The target is a transthyretin/hydroxyisourate hydrolase domain-containing protein from Rhodobacterales.

Target sequence: MVSITSHILNGTDGTHAMNIPVRLVELKSQKLLVSGKTDGGGRLSLEIRSEDIYSSMACELVFSLKEYWKLKEITGGIAEIALRFSVFQEERSYHLPVIINPHSYSTWISS

Starting minibinder sequence: DQREALKAIVASVAKNIVRSEKNPEIRYRRGPLFIEFIAENMGRYADELIEYFDSLFEELVKEKLQ

Predicted complex (target, then binder):
């Protein structure tokens, strides 16, 4: 199993962003690998079976934000964030945190 | 470098929390939520950035009350 995790915080008010739909897609085939939603603490945990991956597999983690901004009564916010990365057989976990604002976002990979 | 980039992000969120919420009890509850986020997501810089956030947040709250 390979773990794909995220944590989403609203950068305008410091709250954790719950109920955000997120999907993991393999880029070459456009196949949906797995999907979920952030929990009440804004956390996401997705798992992929090792047999469903190959080394250097290009993926994207896609965050759907339209409904979240709609509930916040914000128009014109960023509708979707797609973070592209590669999965390698040697790596068992990937963590992609995001801070969202209506018209910008920040993400980083820990070093 | 990543340390300075994360520090800028932390400063931005601290300012936004103070600006967005006038009720001091609600505002103080938001600080710990962001500290939790820093601890879980900012890797080897987390302890340093929490100290930075605490100091900056207290300074910003004092300025707002003036």
């Amino acid at each position: 199993m390979v773990s794909i995790t995220s944590h989403i915080l609203n950068g305008t008010d410091g709250t954790h962003a719950m109920n955000i739909p997120v999907r993991l897609v393999e880029l070459k085939s456009q196949k949906l690998l797995v999907s979920g939603k952030t929990d009440g603490g804004g956390r996401l945990s997705l798992e992929i079976r090792s047999e469903d991956i190959y080394s250097s597999m290009a993926c994207e983690l896609v965050f759907s934000l339209k409904e979240y901004w709609k509930l916040k009564e914000i128009t014109g916010g960023i509708a979707e964030i797609a973070l592209r990365f590669s999965v390698f057989q040697e790596e068992r976990s990937y963590h992609l945190p995001v801070i969202i604002n209506p018209h910008s976002y920040s993400t980083w990979i820990s070093s | 470098d990543q340390r300075e980039a994360l520090k800028a992000i932390v400063a931005s969120v601290a300012k936004n929390i103070v600006r967005s919420e006038k009720n001091p009890e609600i505002r103080y509850r938001r600080g710990p939520l962001f500290i939790e986020f820093i601890a879980e997501n900012m890797g080897r810089y987390a302890d340093e950035l929490i100290e930075y956030f605490d100091s900056l947040f207290e300074e910003l709250v004092k300025e707002k009350l003036q």

Nothing here is measured in the laboratory: every structure and every outcome is a computational prediction.

## Variant 1: N16Y

The N16Y form of the binder is predicted to grip the target far less tightly than the reference, meaning the best design so far, here the starting sequence. In the binder's first helix, N16 rests against target T12 and hydrogen-bonds to the backbone of target G11. Tyrosine keeps the T12 contact but loses the bond, probably because its hydroxyl lies too far out to replace the short amide. Hydrogen bonds from binder Q2 to target S111 and from binder E40 to target H7 also disappear.

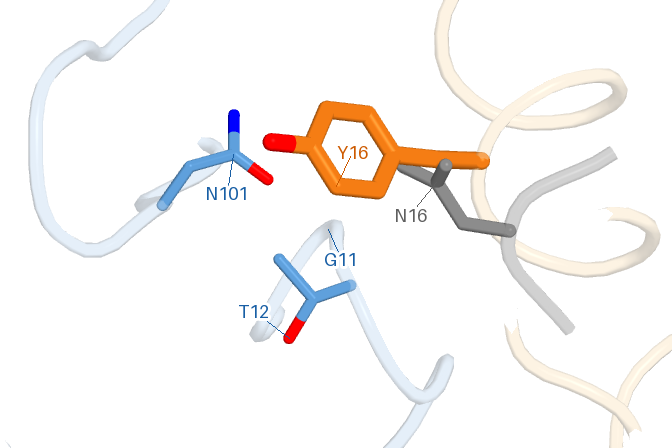
N16Y beside target G11, T12 and N101, with the old side chain in gray, the new one in orange and target residues in blue. Dashes in these pictures mark polar contacts in a single prediction; the text counts only contacts that most of the models share.

## Variant 2: N16S+F37L

The binder is changed by N16S+F37L, and a large impairment of predicted binding follows. In the reference, F37 of the second helix lies against target H7, L9, I99 and W108. The variant cannot be placed reliably on the target, so its contacts are unknown. Leucine may cover this largely nonpolar patch poorly, and serine may fall short of target G11, but the two effects cannot be separated.

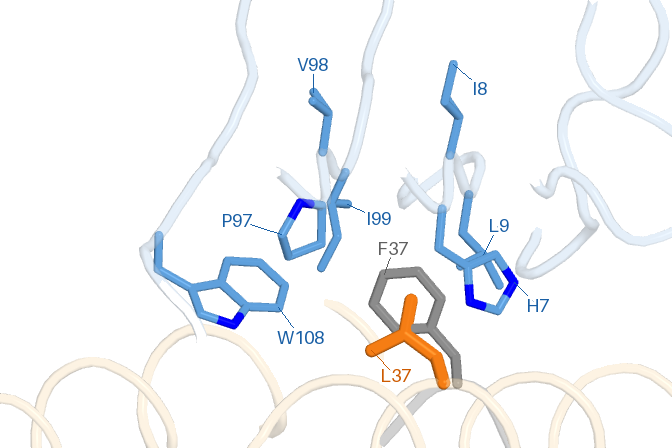
F37L among target H7, L9, P97, I99 and W108.

## Variant 3: E40D+N41S

The binder is altered by E40D+N41S, and its modelled grip stays about as it was. Both second-helix side chains shorten while remaining polar. D40 preserves the salt bridge to target R43 and the hydrogen bond to target H7, and adds a backbone hydrogen bond with target H95. S41 gives up asparagine's contacts with H7, retains those with target H95, P97 and W108, and gains a backbone bond with target S110. These exchanges appear to balance, and the reference is unchanged.

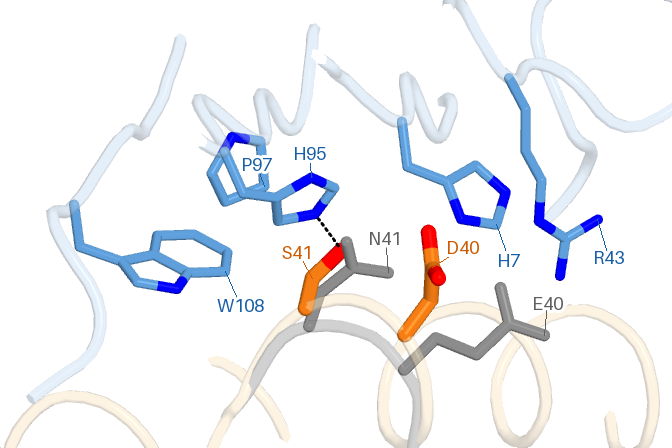
E40D+N41S with target H7, R43, H95, P97 and W108.

## Variant 4: L33I

For the L33I variant, computed binding shows a gain over the reference. Leucine and isoleucine at this second-helix position both lie against target H16, and the only added contact is between binder F37 and target I8. Branching closer to the backbone may seat the helix more snugly, although the contacts do not establish this. L33I is carried forward.

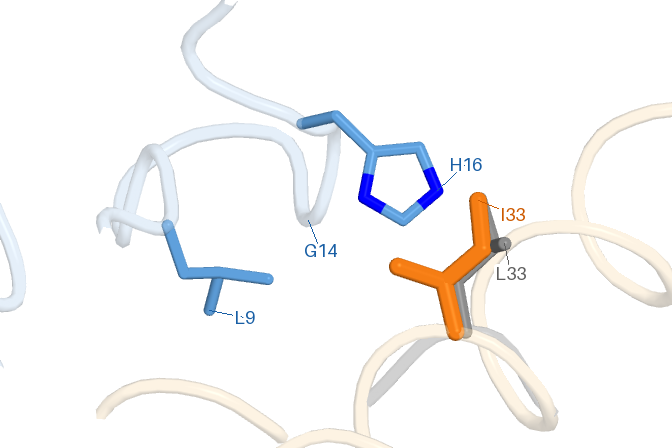
L33I beside target L9, G14 and H16.

## Variant 5: N16D+E36L

The N16D+E36L form is expected to hold the target far less tightly. Charged aspartate resembles asparagine in shape but cannot donate a hydrogen bond, and D16 only grazes target G11. In the second helix, L36 forfeits the salt bridge to target R43 and finds no lasting partner. Binder R30 gains contacts along target G11 to D13, but binder V13, I17 and S20 lose their packing, which suggests a displaced first helix. Either substitution could be responsible.

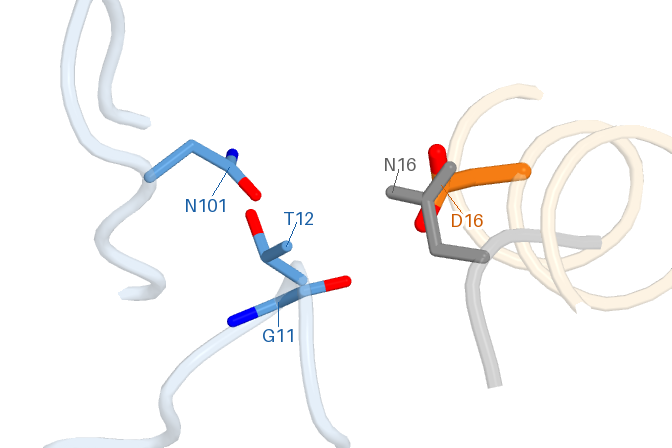
N16D near target G11, T12 and N101.

## Variant 6: R30E+E36L+F37L

The substitutions R30E+E36L+F37L are made together, and predicted binding is severely impaired. No dependable bound arrangement emerges, so only the reference contacts offer guidance. There, binder R30 hydrogen-bonds to the backbone of target D13 and touches target T15; glutamate would remove the donor and bring a negative charge near that aspartate. The second helix also loses its E36 salt bridge and its F37 ring, leaving several plausible causes.

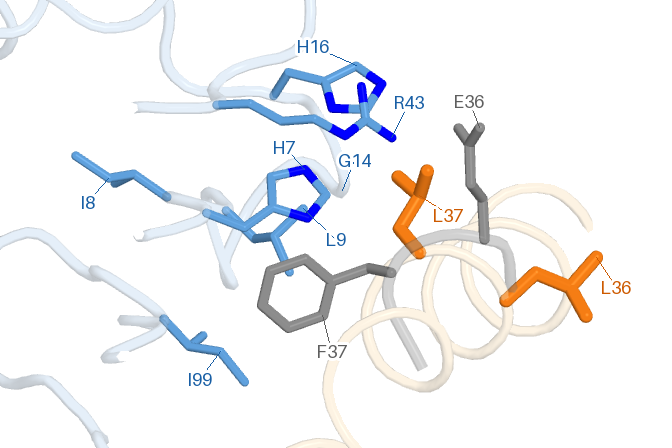
E36L+F37L with target H7, L9, H16, R43 and I99.

## Variant 7: F37I

The binder is altered by F37I, and its predicted grip is greatly loosened. Phenylalanine spans target H7, I8, L9, I99 and W108, whereas isoleucine reaches only H7 and L9. Because this substitution stands alone, it indicates that hydrophobicity is insufficient here. The broad, flat ring seems necessary to cover the patch out to I99 and W108.

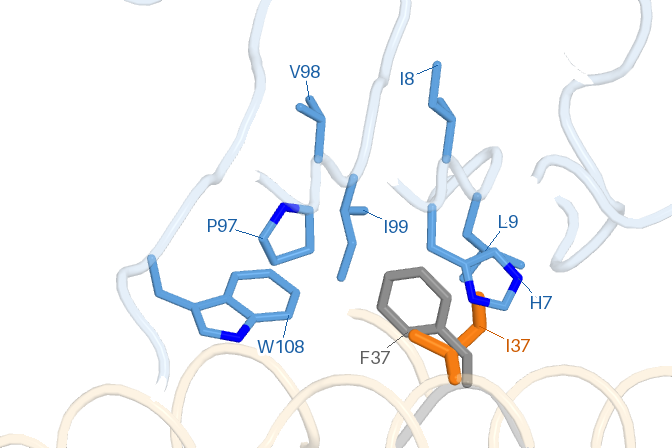
F37I among target H7, I8, L9, I99 and W108.

## Variant 8: I9E+I33N

For I9E+I33N, the computed result is a loss of binding relative to the reference. In the first helix, I9 lies against target S106 and W108; glutamate gains a hydrogen bond to the serine but leaves the tryptophan. Binder N33 still meets target H16, although binder F37 loses target I8. Replacing nonpolar surface with polar groups probably costs more than the new bond returns, but the share of each substitution is unknown.

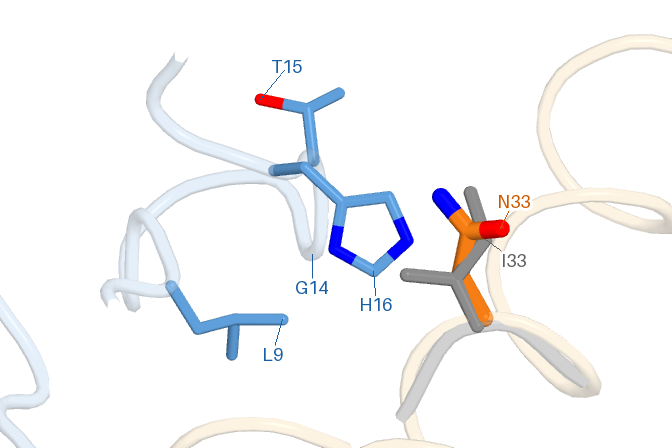
I33N beside target L9, G14, T15 and H16.

## Variant 9: N16T

The N16T form is predicted to grip the target much less tightly. Like tyrosine, threonine maintains contact with target T12 without bonding to the backbone of target G11, and binder Q2, S20 and F37 each lose a contact as well. Since a small and a large replacement fare similarly, the likely requirement is the precise reach of the asparagine amide.

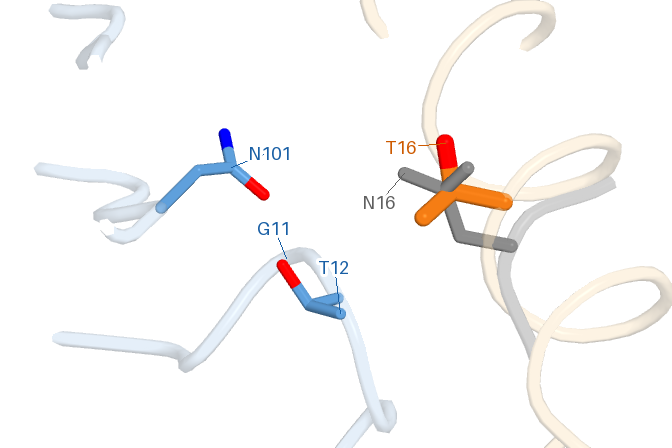
N16T near target G11, T12 and N101.

## Variant 10: S20R+I33N+F37Y

The binder is changed by S20R+I33N+F37Y, with a large impairment of modelled binding. Its position on the target is too uncertain to assign contacts. Arginine adds bulk where binder S20 meets target D13, asparagine puts a polar group where binder I33 meets target H16, and tyrosine adds a hydroxyl to the closely surrounded F37 ring. Any of these might disturb the fit.

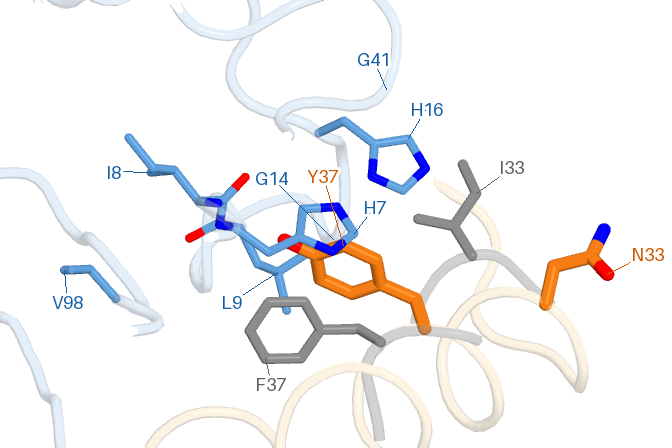
I33N+F37Y with target H7, I8, L9, G14 and H16.

## Variant 11: A5F+E21D+F34M

The binder is altered by A5F+E21D+F34M, and its predicted grip is thereby tightened. A5 in the first helix has no persistent partner, whereas F5 reaches target W108, joining binder L6, I9 and M42 around the tryptophan. M34 in the second helix preserves phenylalanine's contact with target L9, and binder loop residue 21 has no stable contact in either form. The added aromatic packing is a plausible explanation, though it is not tested alone. All three substitutions enter the reference.

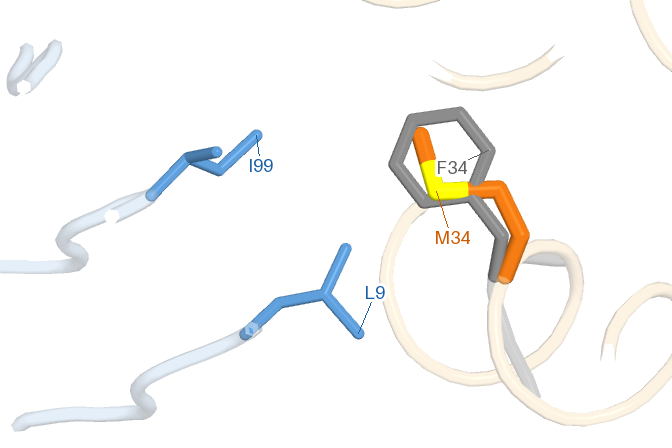
F34M beside target L9 and I99.

## Variant 12: L6F+E40D

Computed binding for L6F+E40D is roughly at parity with the reference. F6 in the first helix contacts target W108 just as leucine does. D40 keeps the salt bridge to target R43 but here loses the hydrogen bond to target H7, suggesting that this bond is dispensable or can be offset. Elsewhere, the binder gains contacts with target T12, G14 and T15 and loses a bond to the backbone of target I109. Neither substitution is retained.

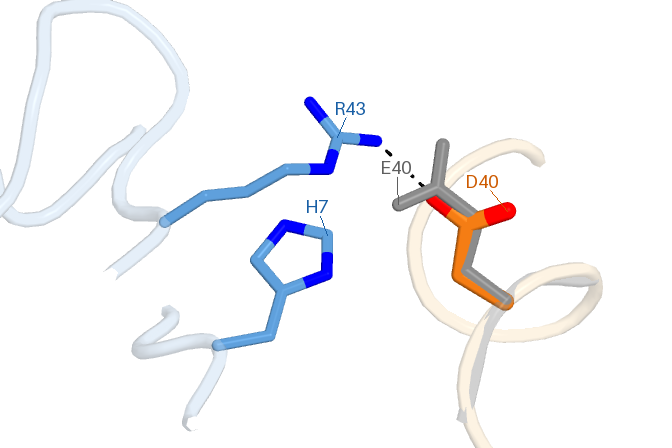
E40D with target H7 and R43.

## Variant 13: S20N

The S20N form is expected to grip the target about as tightly as the reference. In that design, S20 at the end of the first helix only brushes target T12 and D13, and asparagine likewise skims T12. So marginal a position apparently gains little from a larger polar group, and serine stays.

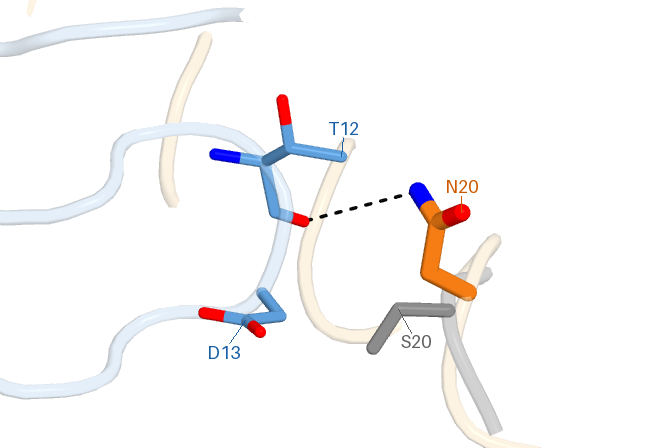
S20N near target T12 and D13.

## Variant 14: I9L+R27I

The binder is changed by I9L+R27I, and an enhancement of predicted binding follows. Leucine at binder position 9 retains the contacts with target S106 and W108 and extends to target I99. Residue 27, in the second helix, engages the target steadily as neither arginine nor isoleucine, although nearby R30 gains packing against target D13. Better filling of the nonpolar patch by leucine is the more direct interpretation, but an indirect contribution from R27I remains possible. Both are carried forward.

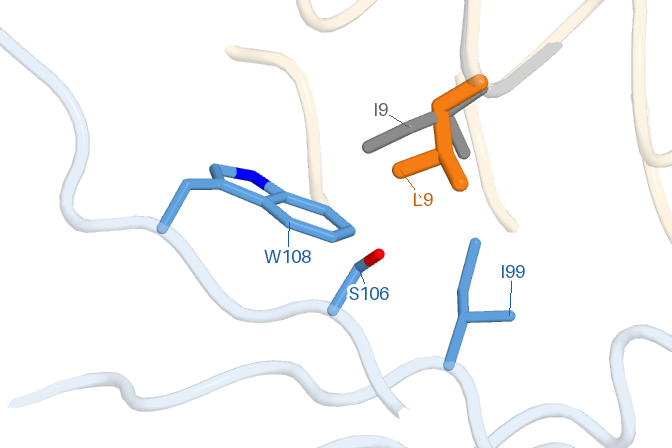
I9L among target I99, S106 and W108.

## Variant 15: L9V+N41G+G43Y

Altering the binder by L9V+N41G+G43Y loosens its modelled grip. The shorter V9 scarcely reaches target I99 and S106 and loses target W108, while binder V13 also parts from I99. G41 makes backbone hydrogen bonds with target W108 and S110 but has no side chain for target H7, H95 or P97. In the binder loop, Y43 remains as marginal to S110 as glycine is. The loss therefore probably reflects the side-chain atoms removed at positions 9 and 41.

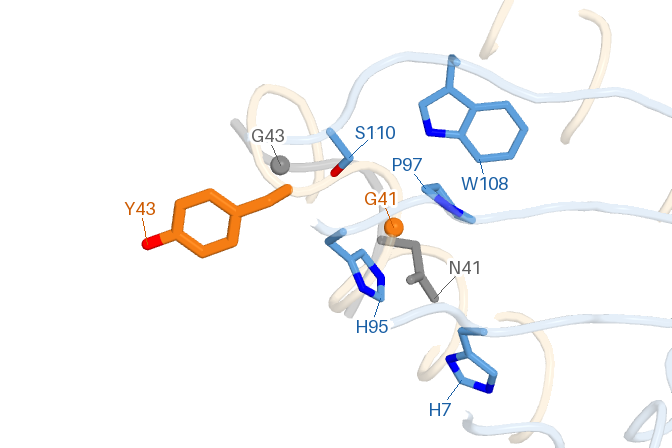
N41G+G43Y with target H7, H95, P97, W108 and S110.

## Variant 16: L9R+F37H+E40Y

For L9R+F37H+E40Y, the result is a large loss of predicted binding. R9 brings charge to a mostly nonpolar site and makes only glancing contact with target I99 and S106. H37 still meets target H7, L9 and I99, but neither it nor R9 reaches target W108. Y40 lies against target H7 and R43 without the former hydrogen bond and salt bridge. Weaker packing and lost charge pairing may both contribute.

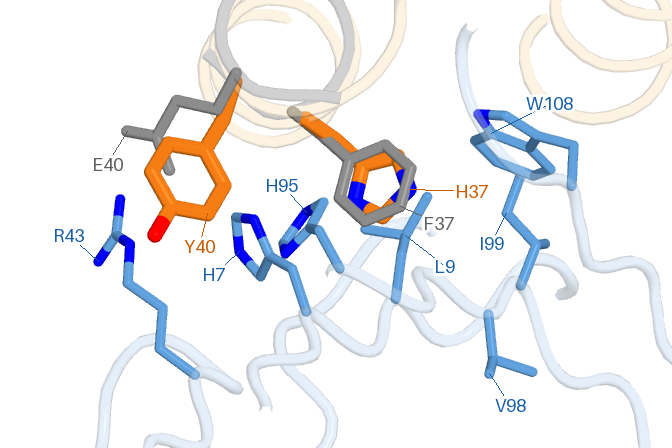
F37H+E40Y among target H7, L9, R43, I99 and W108.

## Variant 17: F5N+N16Q+F37V

The F5N+N16Q+F37V form is predicted to hold the target far less tightly. N5 loses the contact with target W108, and V37 retains only target L9 among the ring's former partners. Q16 touches target G11 without hydrogen-bonding to it, consistent with an amide carried one methylene too far. The changes at binder positions 16 and 37 echo the earlier single substitutions there, although their shares are unresolved.

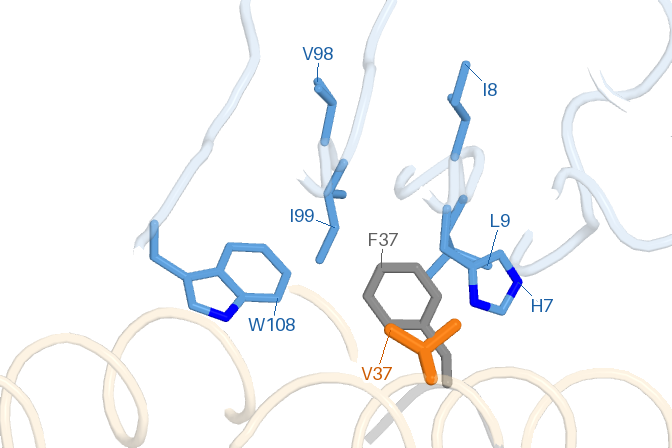
F37V among target H7, L9, I99 and W108.

## Variant 18: R44V

The binder is changed by R44V, with essentially no net effect on computed binding. Arginine and valine at this loop position both make only slight contact with target S111. The site appears too peripheral for this change of charge and size to matter, and the reference keeps arginine.

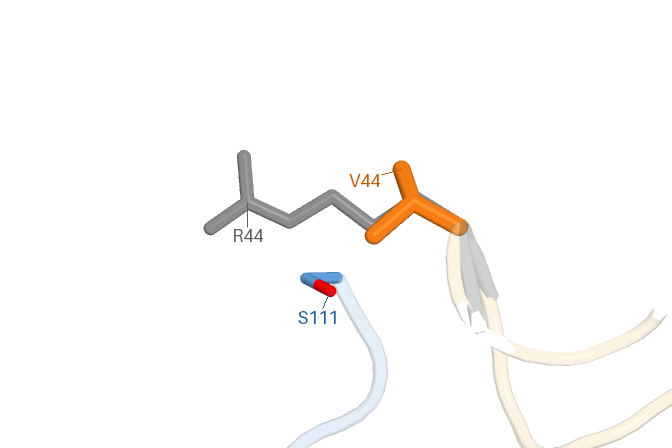
R44V near target S111.

## Variant 19: E36T+E40D+N41H

The binder is altered by E36T+E40D+N41H, and its expected grip is greatly loosened. The modelled complex is too uncertain to interpret directly. Threonine removes one of the acids paired with target R43, and histidine may crowd the space that binder N41 occupies among target H7, H95 and P97. E40D is tolerated in two other combinations, which points toward its companions or their joint effect.

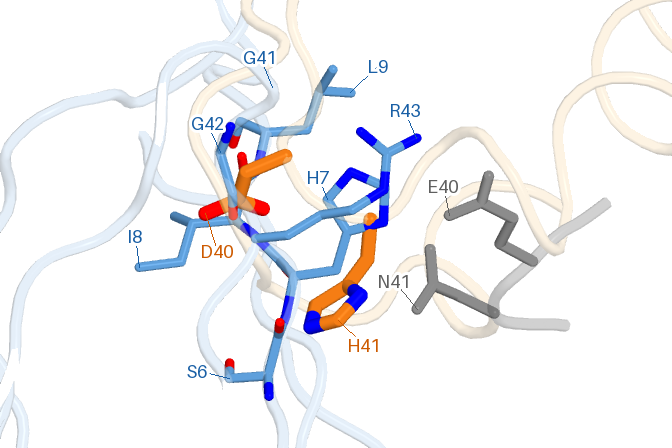
E40D+N41H laid onto the earlier design's pose, near target H7, I8, L9 and R43.

## The resulting design

The best design overall is variant 14, which carries A5F+I9L+E21D+R27I+L33I+F34M. It is predicted to bind far better than the starting design, and its interface is modelled with confidence.

Final sequence: DQREFLKALVASVAKNIVRSDKNPEIIYRRGPIMIEFIAENMGRYADELIEYFDSLFEELVKEKLQ

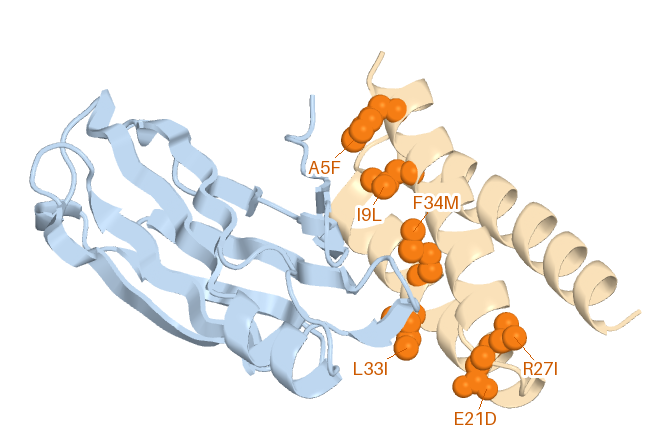
The whole final complex, with the target in pale blue, the binder in pale orange and side chains that differ from the start as orange spheres.

The predictions favor two helices that cover the target's nonpolar surface at L9, I99 and W108 and secure its margins with polar contacts. The clearest preferences are phenylalanine at binder position 37, spanning that surface, and asparagine at position 16, bonding to the backbone of target G11. Every variant replacing either has much weaker predicted binding. Isoleucine is preferred to leucine at binder position 33, against target H16. Phenylalanine at binder position 5, leucine at 9 and methionine at 34 also suit the nonpolar surface, although their support comes from combined substitutions.

At the polar margin, the predictions favor keeping acids at binder positions 36 and 40 opposite target R43, a small hydrogen-bonding residue at 41 near target H95, and arginine at 30 against the backbone of target D13, again on the evidence of combinations. Binder positions 20 and 44 appear indifferent to the replacements tried. The changes to avoid are those that shrink the ring at 37, displace the amide at 16, bring polar or charged groups to 9 and 33, or remove the charges that pair with target R43.